The target is Protein Turandot M from the fruit fly Drosophila yakuba, or possibly one domain of it. Its binding site is mostly helical, with hydrophobic side chains set among charged ones. The binder is an antibody Fv, numbered sequentially along each chain.

Target sequence: ENDDEFATEKQRLLRVYGDSSVDEATRYRNVDDLVKFYDKYSTLLPLKPDLTQRAQDLVRRYKEESARVVLVDGAPAQGGFWLPLVKLLIVQLGVEIASEGFKRAIES

Starting antibody: VH: QVQLVQSGAEVKKPGASVKVSCKAFGYTFTNASIHWVRQAPGQGLEWVGWIDPEFLFIRYAQKFQGRVTMTRDTSISTAYMELSRLRSDDTAVYYCAREEYDRLFDLDSWGQGTMVTVSS VL: DIQMTQSPSSVSASVGDRVTIACQASQYISNDLNWYQQRPGKAPQLLIYAASNLESGVPSRFSGSGSGTDFTLTINSLQPEDFATYYCQQAEGDPYTFGGGTKLEIK

Structure prediction before any mutation:
């Protein structure tokens, strides 16, 4: 059901971005999945209209810029362009990370 | 309300290291990132880097790569910045500043600053 | 890195005057531009976020405008407490970068 899929993918994405051992190439590869997750489940996340608009703008820019990115070992040679998008989407995803239960699950 | 309280002033010799702390009050520490910004005497503001205490994103300005380490201890709501191989031109006030996740892309609360003096 | 150029570097003005401070980004930053006030011996304080939004508790005599690369901070009817240094800062990209500052002095 959608709630089970939501919880499973949410946990997976938060592990990718919250685990300090995950390399930048893996983080970059998951940006498309993070965007898909947000698009599919945005109605289940806390909504801030200005952040939602910024997310839409950043997704557009990511798609426009990603075709021109030079990759080194699977990660952009020059970082930065995709990181604001990840930060914003993870924040919207992670508004519920303030719960101690989820934080412990990520750290274990 | 929201408050960032930094450790006290430090006097160091060239080649030493300094570790500045920034303790957060009045908000959930893991709902914001911490940026470090420095200001040499009579000079402007210079971004050093940032740390996301929940998601472990850490980015440093290129000029500090290899000399700066940012860490945090979520159990005491404290961020740290350590700068090694100090030089006289590292003399500055070092600020921590909060980027709250509810808004992002601005630094809405600043610590009082920590003066680090590097002199022989 | 995105360079932020502020002008003027200093300005002398009297209480009651209107002052305009300019900030120019080296590349497009949409509206990801903040303004900070720093009084002598104090930490910076956020005044304006996202180019034009007044931070809570900031007097309405402060306003911000612009988008893209050209931005302006306006202070209407200067008060004695407004004599400080003002910094713009872009938040479009990593690293966050600041303008060189504009020192507002009493004439």

At the outset, heavy-chain Phe55, Phe57, Leu104 and Phe105 supply much of the packing. Heavy-chain Arg59 and Glu99 form salt bridges with target Glu24 and Lys87, while light-chain Asp32 and Glu92 pair with target Arg54 and Arg61. Each design is compared with the parent sequence, the best one so far. All structures and outcomes here are model predictions, untested by experiment.

Changing heavy-chain leucine 104 to valine and phenylalanine 105 to tyrosine would impair recognition of the target. True?

Prediction: True, and severely. In the parent, Leu104 lies against target Lys87 and Leu88, and Phe105 against target Arg54, Pro84 and Leu88. The variant cannot be placed reliably. Shortening one side chain and adding a hydroxyl to the other may spoil this largely nonpolar fit.

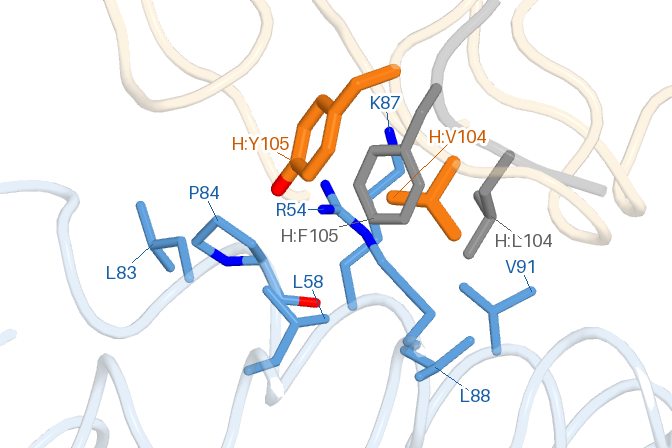
Heavy-chain leucine 104 to valine and phenylalanine 105 to tyrosine, old side chains gray and new ones orange, with target residues including Arg54, Pro84 and Leu88 in blue. These views use one predicted model apiece and draw its polar contacts as dashes; the discussion ignores those that don't recur across predictions.

Would heavy-chain glutamate 54 to aspartate with phenylalanine 55 to glutamate be worth keeping?

Prediction: Not especially; binding barely changes, and the parent stays. The antibody shifts, losing the ring's contacts with target Leu14, Ile90 and Ile97. Asp54 gains a salt bridge to target Lys103, which may compensate, although it also approaches the like-charged target Glu107.

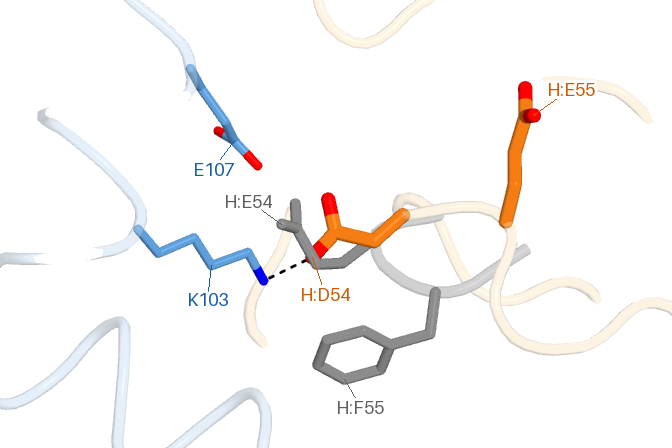
Heavy-chain glutamate 54 to aspartate and phenylalanine 55 to glutamate, overlaid in the new pose, with target Lys103 and Glu107.

Would heavy-chain phenylalanine 57 to tryptophan plus phenylalanine 105 to tyrosine be a gain or a loss?

Prediction: Probably a loss. Trp57 keeps target Tyr17, Arg27 and Leu83 as neighbours, adding Val86 and a hydrogen bond to the Tyr17 backbone. However, the pose moves and Tyr105 retains only target Pro84, which may outweigh those additions.

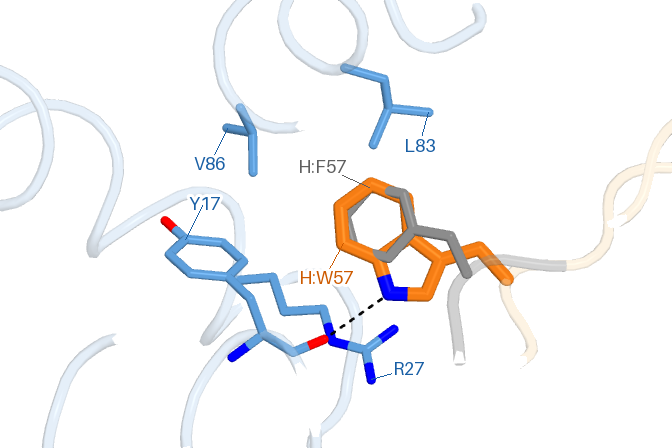
Heavy-chain phenylalanine 57 to tryptophan, with target Tyr17, Arg27, Leu83 and Val86.

What is the net effect of heavy-chain leucine 56 to tyrosine and leucine 104 to phenylalanine?

Prediction: A net loss in binding. Leu56 only grazes target Gly18 and Ser20, whereas Leu104 rests on target Lys87 and Leu88. Bulkier rings may fit poorly, but no dependable pose emerges to show which matters.

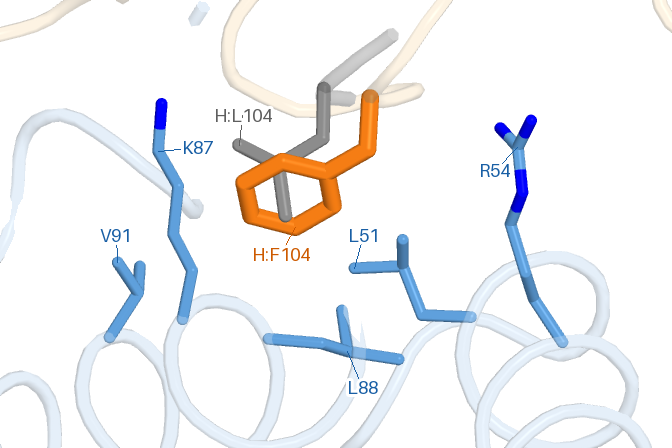
Heavy-chain leucine 104 to phenylalanine, with target Lys87, Leu88 and Val91.

How does heavy-chain tyrosine 101 to phenylalanine with leucine 104 to proline look for binding?

Prediction: Poor; binding deteriorates. The parent's Tyr101 covers target Val91, near the patch under heavy-chain Leu104. The new contacts are uncertain, but proline has less reach than leucine and could distort the loop.

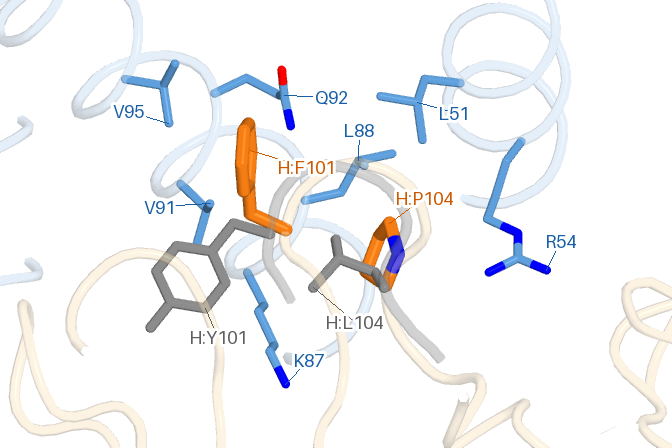
Heavy-chain tyrosine 101 to phenylalanine and leucine 104 to proline, with target Lys87, Leu88 and Val91.

Changing heavy-chain histidine 35 to tyrosine and phenylalanine 105 to glutamine would impair recognition. True?

Prediction: True, by a wide margin, with no convincing placement on the target. His35 only brushes target Lys87, while Phe105 covers target Pro84 and Leu88. Polar glutamine is plausibly a poor substitute there, though the larger Tyr35 may also contribute.

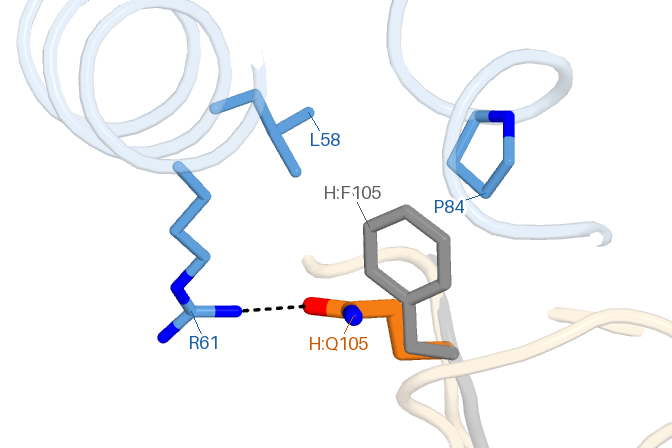
Heavy-chain phenylalanine 105 to glutamine, overlaid in the new pose, with target Leu58, Arg61 and Pro84.

If heavy-chain aspartate 102 to threonine and leucine 104 to valine were adopted, would they be worth keeping?

Prediction: No, binding declines. Asp102 has just glancing contact with target Lys48 and Leu51. The new pose is unreliable, but another setback involving Leu104 suggests that leucine's shape suits target Lys87 and Leu88.

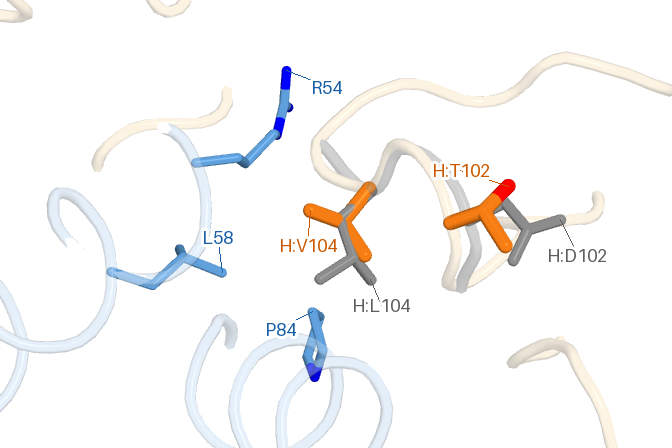
Heavy-chain aspartate 102 to threonine and leucine 104 to valine, overlaid in the new pose, with target Arg54, Leu58 and Pro84.

Would light-chain glutamate 92 to phenylalanine plus tyrosine 96 to tryptophan be a gain or a loss?

Prediction: A gain, and both enter the parent sequence. Position 92 trades its salt bridge with target Arg61 for packing against target Asp57 and Arg61, and light-chain Ser30 gains a hydrogen bond to that aspartate. Tyr96 skims target Lys87, whereas Trp96 has no lasting contact. Neither change can be credited alone.

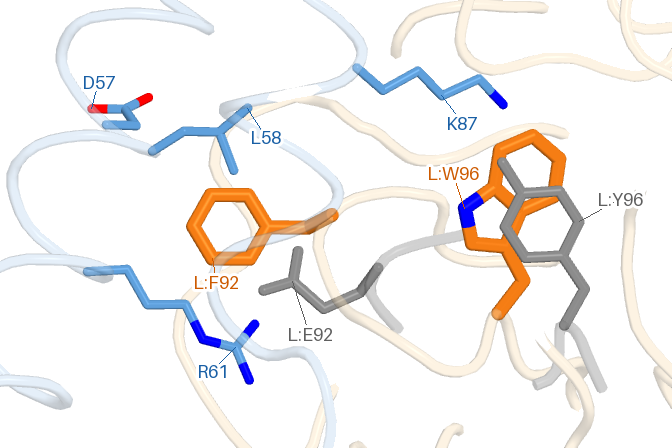
Light-chain glutamate 92 to phenylalanine and tyrosine 96 to tryptophan, with target Asp57, Leu58, Arg61 and Lys87.

What is the net effect of heavy-chain phenylalanine 55 to threonine with light-chain aspartate 94 to histidine?

Prediction: A large net loss. In this parent, Phe55 sits against target Gly18 and Ile90, and Asp94 against target Pro84. The variant has no trustworthy pose; losing the hydrophobic ring, crowding Pro84, or both could be responsible.

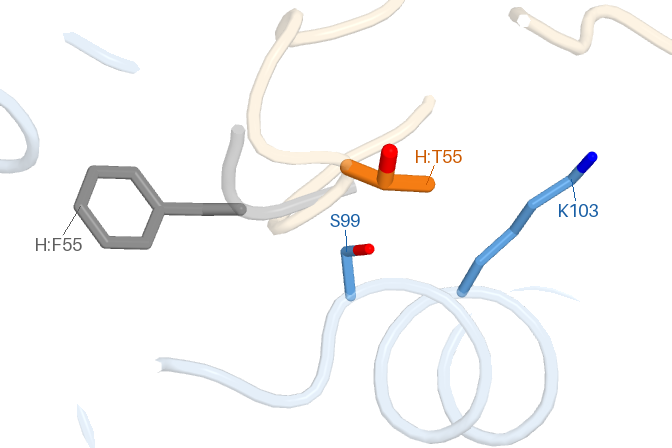
Heavy-chain phenylalanine 55 to threonine, overlaid in the new pose, with target Ser99 and Lys103.

How does heavy-chain phenylalanine 55 to leucine look?

Prediction: Probably poor for binding. Leucine keeps the contact with target Gly18 but misses Ile90, and heavy-chain Phe57 loses target Tyr17. In this pose, hydrophobicity without the ring's reach may fall short.

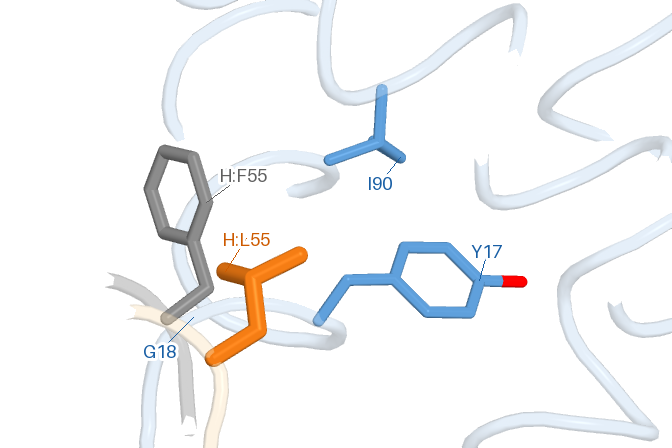
Heavy-chain phenylalanine 55 to leucine, with target Tyr17, Gly18 and Ile90.

Changing light-chain tyrosine 28 to isoleucine and glycine 93 to glutamine would impair recognition. True?

Prediction: True, recognition suffers. Ile28 gives up tyrosine's hydrogen bond and packing with target Asp57. Gln93, unlike glycine, bonds to the backbone of target Gly80 and Phe81. Yet the antibody shifts and loses heavy-chain contacts with target Leu83, Val86 and Ile90, perhaps a greater cost.

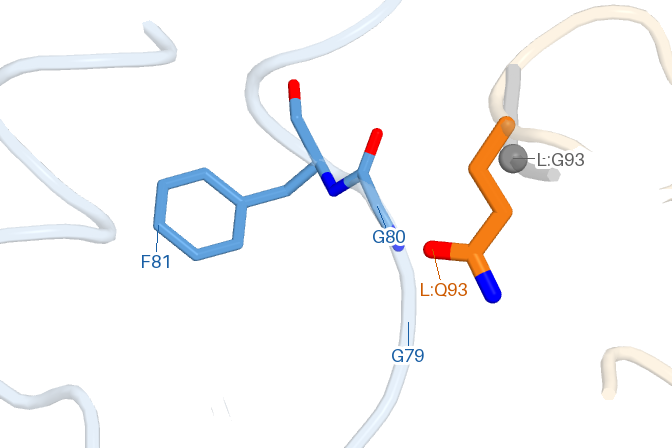
Light-chain glycine 93 to glutamine, overlaid in the new pose, with target Gly79, Gly80 and Phe81.

Would heavy-chain glutamate 100 to proline with light-chain proline 95 to valine be worth keeping?

Prediction: Yes, binding improves, and both join the parent sequence. Neither position steadily touches the target before or after, so contacts do not explain the gain. Adding one proline and removing another may alter the shapes the loops prefer.

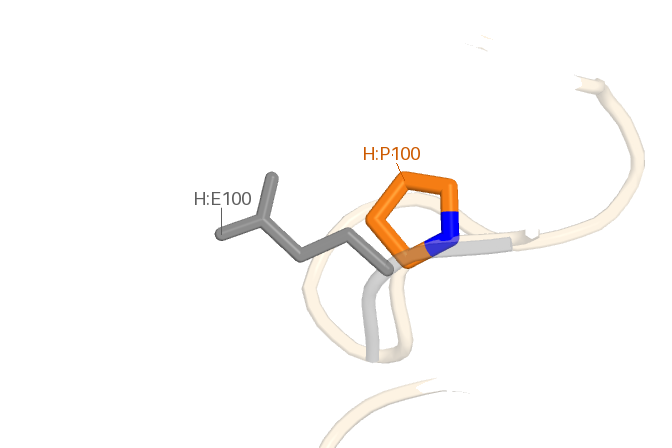
Heavy-chain glutamate 100 to proline, with no target residue close enough to draw.

Would heavy-chain glutamate 54 to lysine be a gain or a loss?

Prediction: Neither one, so the parent stands. Glutamate has no regular partner, and lysine only skims target Gly18 and Gly94. Contacts elsewhere come and go, and this peripheral position seems to tolerate either charge.

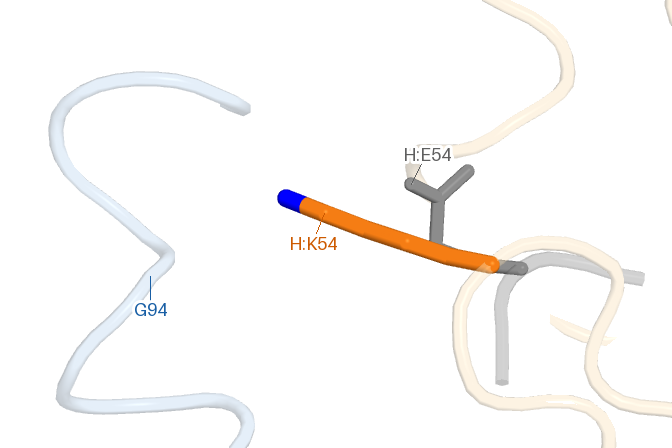
Heavy-chain glutamate 54 to lysine, with target Gly94.

What is the net effect of heavy-chain aspartate 106 to glycine?

Prediction: A net loss. Neither residue holds the target directly, but the pose moves, separating heavy-chain Arg59 from target Glu24 and heavy-chain Phe55 from target Ile90. Aspartate may support a loop shape that flexible glycine cannot maintain.

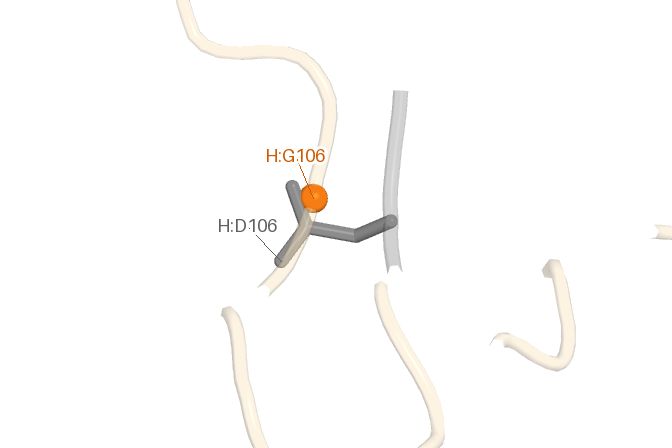
Heavy-chain aspartate 106 to glycine, with no target residue near enough to show.

How does heavy-chain tyrosine 101 to phenylalanine look on its own?

Prediction: Unremarkable, with binding about the same, and it is not kept. The ring stays on target Val91 and adds Val95, while the salt bridge to target Glu24 disappears. The hydroxyl seems dispensable, which points to proline 104 as the likelier problem in the earlier pairing.

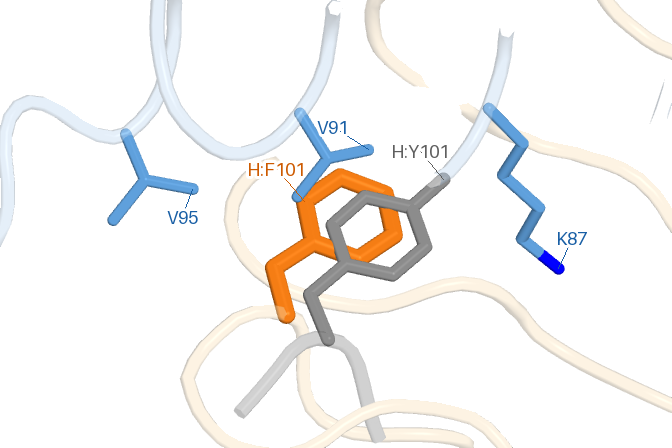
Heavy-chain tyrosine 101 to phenylalanine, with target Lys87, Val91 and Val95.

Changing light-chain phenylalanine 92 to glutamate would impair recognition. True?

Prediction: Not true; recognition improves, and this becomes the parent sequence. A salt bridge with target Arg61 replaces packing and a backbone hydrogen bond there. The pose adjusts, bringing heavy-chain Trp50 onto target Leu83 and heavy-chain Phe57 onto target Lys87. In this background, arginine appears better served by an opposite charge, so the earlier gain need not have come from Phe92.

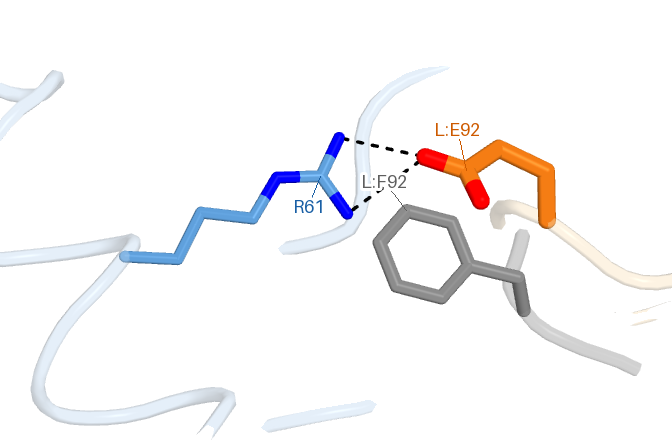
Light-chain phenylalanine 92 to glutamate, with target Arg61.

Would heavy-chain aspartate 102 to glutamate with light-chain glutamate 92 to phenylalanine be worth keeping?

Prediction: No, binding declines. Position 102 gains a backbone hydrogen bond to target Lys48, and Phe92 leans on target Leu58 and Arg61. These apparently fail to offset the lost salt bridge and a shift that breaks the bond between heavy-chain Ser33 and target Lys87.

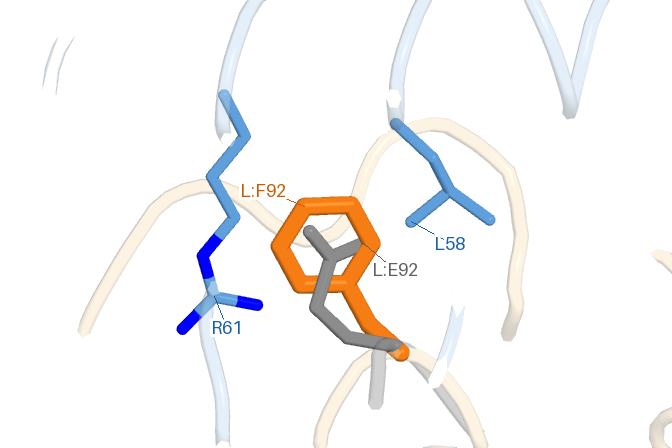
Light-chain glutamate 92 to phenylalanine, overlaid in the new pose, with target Leu58 and Arg61.

Would heavy-chain serine 33 to tryptophan plus aspartate 102 to glutamate be a gain or a loss?

Prediction: A loss. Glu102 again bonds to target Lys48, but Trp33 replaces serine's hydrogen bond to target Lys87 with packing, and heavy-chain Trp50 loses that lysine. A second large ring may crowd this spot, though Glu102 could share the blame.

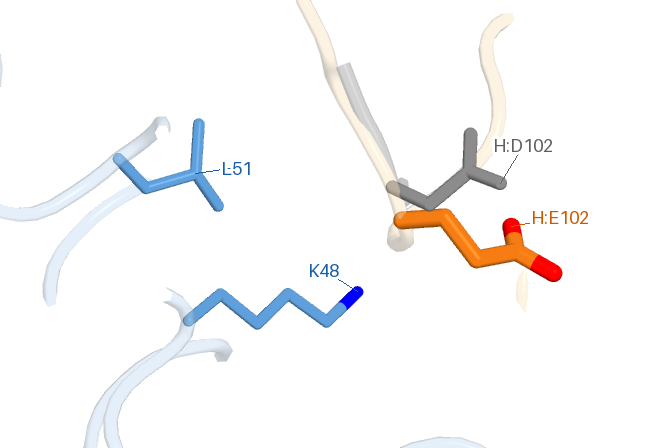
Heavy-chain aspartate 102 to glutamate, with target Lys48 and Leu51.

What is the net effect of heavy-chain leucine 56 to glycine with light-chain tryptophan 96 to tyrosine?

Prediction: Essentially none, and the parent stays. Gly56 loses leucine's contacts with target Ser20 and Arg27, while position 96 has no steady partner either way. Heavy-chain Phe105 moves from target Arg54 to Leu58 and Phe81, which may balance the loss.

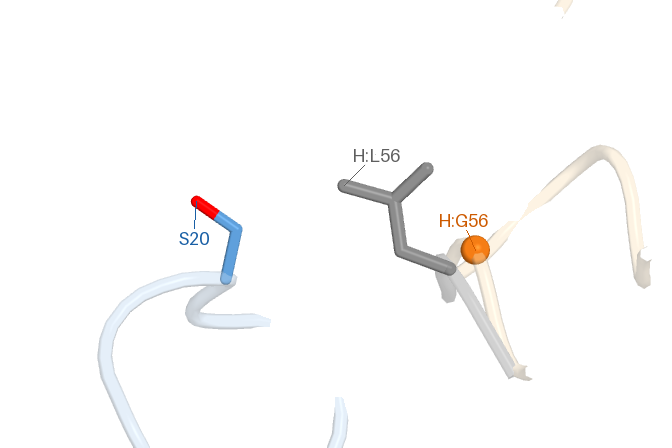
Heavy-chain leucine 56 to glycine, with target Ser20.

The best design overall carries heavy-chain glutamate 100 to proline, light-chain proline 95 to valine and light-chain tyrosine 96 to tryptophan. It is predicted to bind far better than the start, with a confidently modelled interface.

Final antibody: VH: QVQLVQSGAEVKKPGASVKVSCKAFGYTFTNASIHWVRQAPGQGLEWVGWIDPEFLFIRYAQKFQGRVTMTRDTSISTAYMELSRLRSDDTAVYYCAREPYDRLFDLDSWGQGTMVTVSS VL: DIQMTQSPSSVSASVGDRVTIACQASQYISNDLNWYQQRPGKAPQLLIYAASNLESGVPSRFSGSGSGTDFTLTINSLQPEDFATYYCQQAEGDVWTFGGGTKLEIK

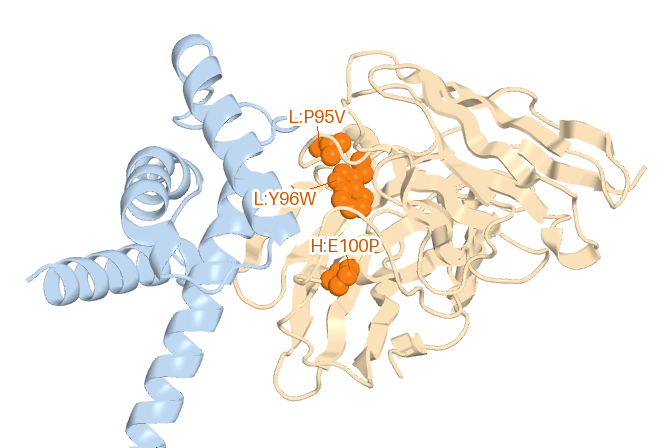
The final complex, with the target pale blue, the antibody pale orange and side chains that differ from the start as orange spheres.

For this target, the predictions favor hydrophobic packing flanked by matched charges. On the heavy chain, that means phenylalanines at 55, 57 and 105, facing target Ile90, Leu83 and Arg54 respectively, leucine at 104 against target Leu88, and tyrosine or phenylalanine at 101 over target Val91. Target Lys87 is central, held by heavy-chain Ser33, Trp50 and Glu99. Heavy-chain Arg59 complements target Glu24, and acidic light-chain residues 32 and 92 complement target Arg54 and Arg61. Light-chain Asp94 and Val95 meet the target loop around Gly79.

The predictions also favor keeping heavy-chain Asp106 and pairing heavy-chain Pro100 with light-chain Val95, possibly for loop shape. They leave room at heavy-chain 54, but argue against replacing heavy-chain Leu104, adding polarity at heavy-chain 105 or adding bulk at heavy-chain 33, although those three cautions rest on paired changes.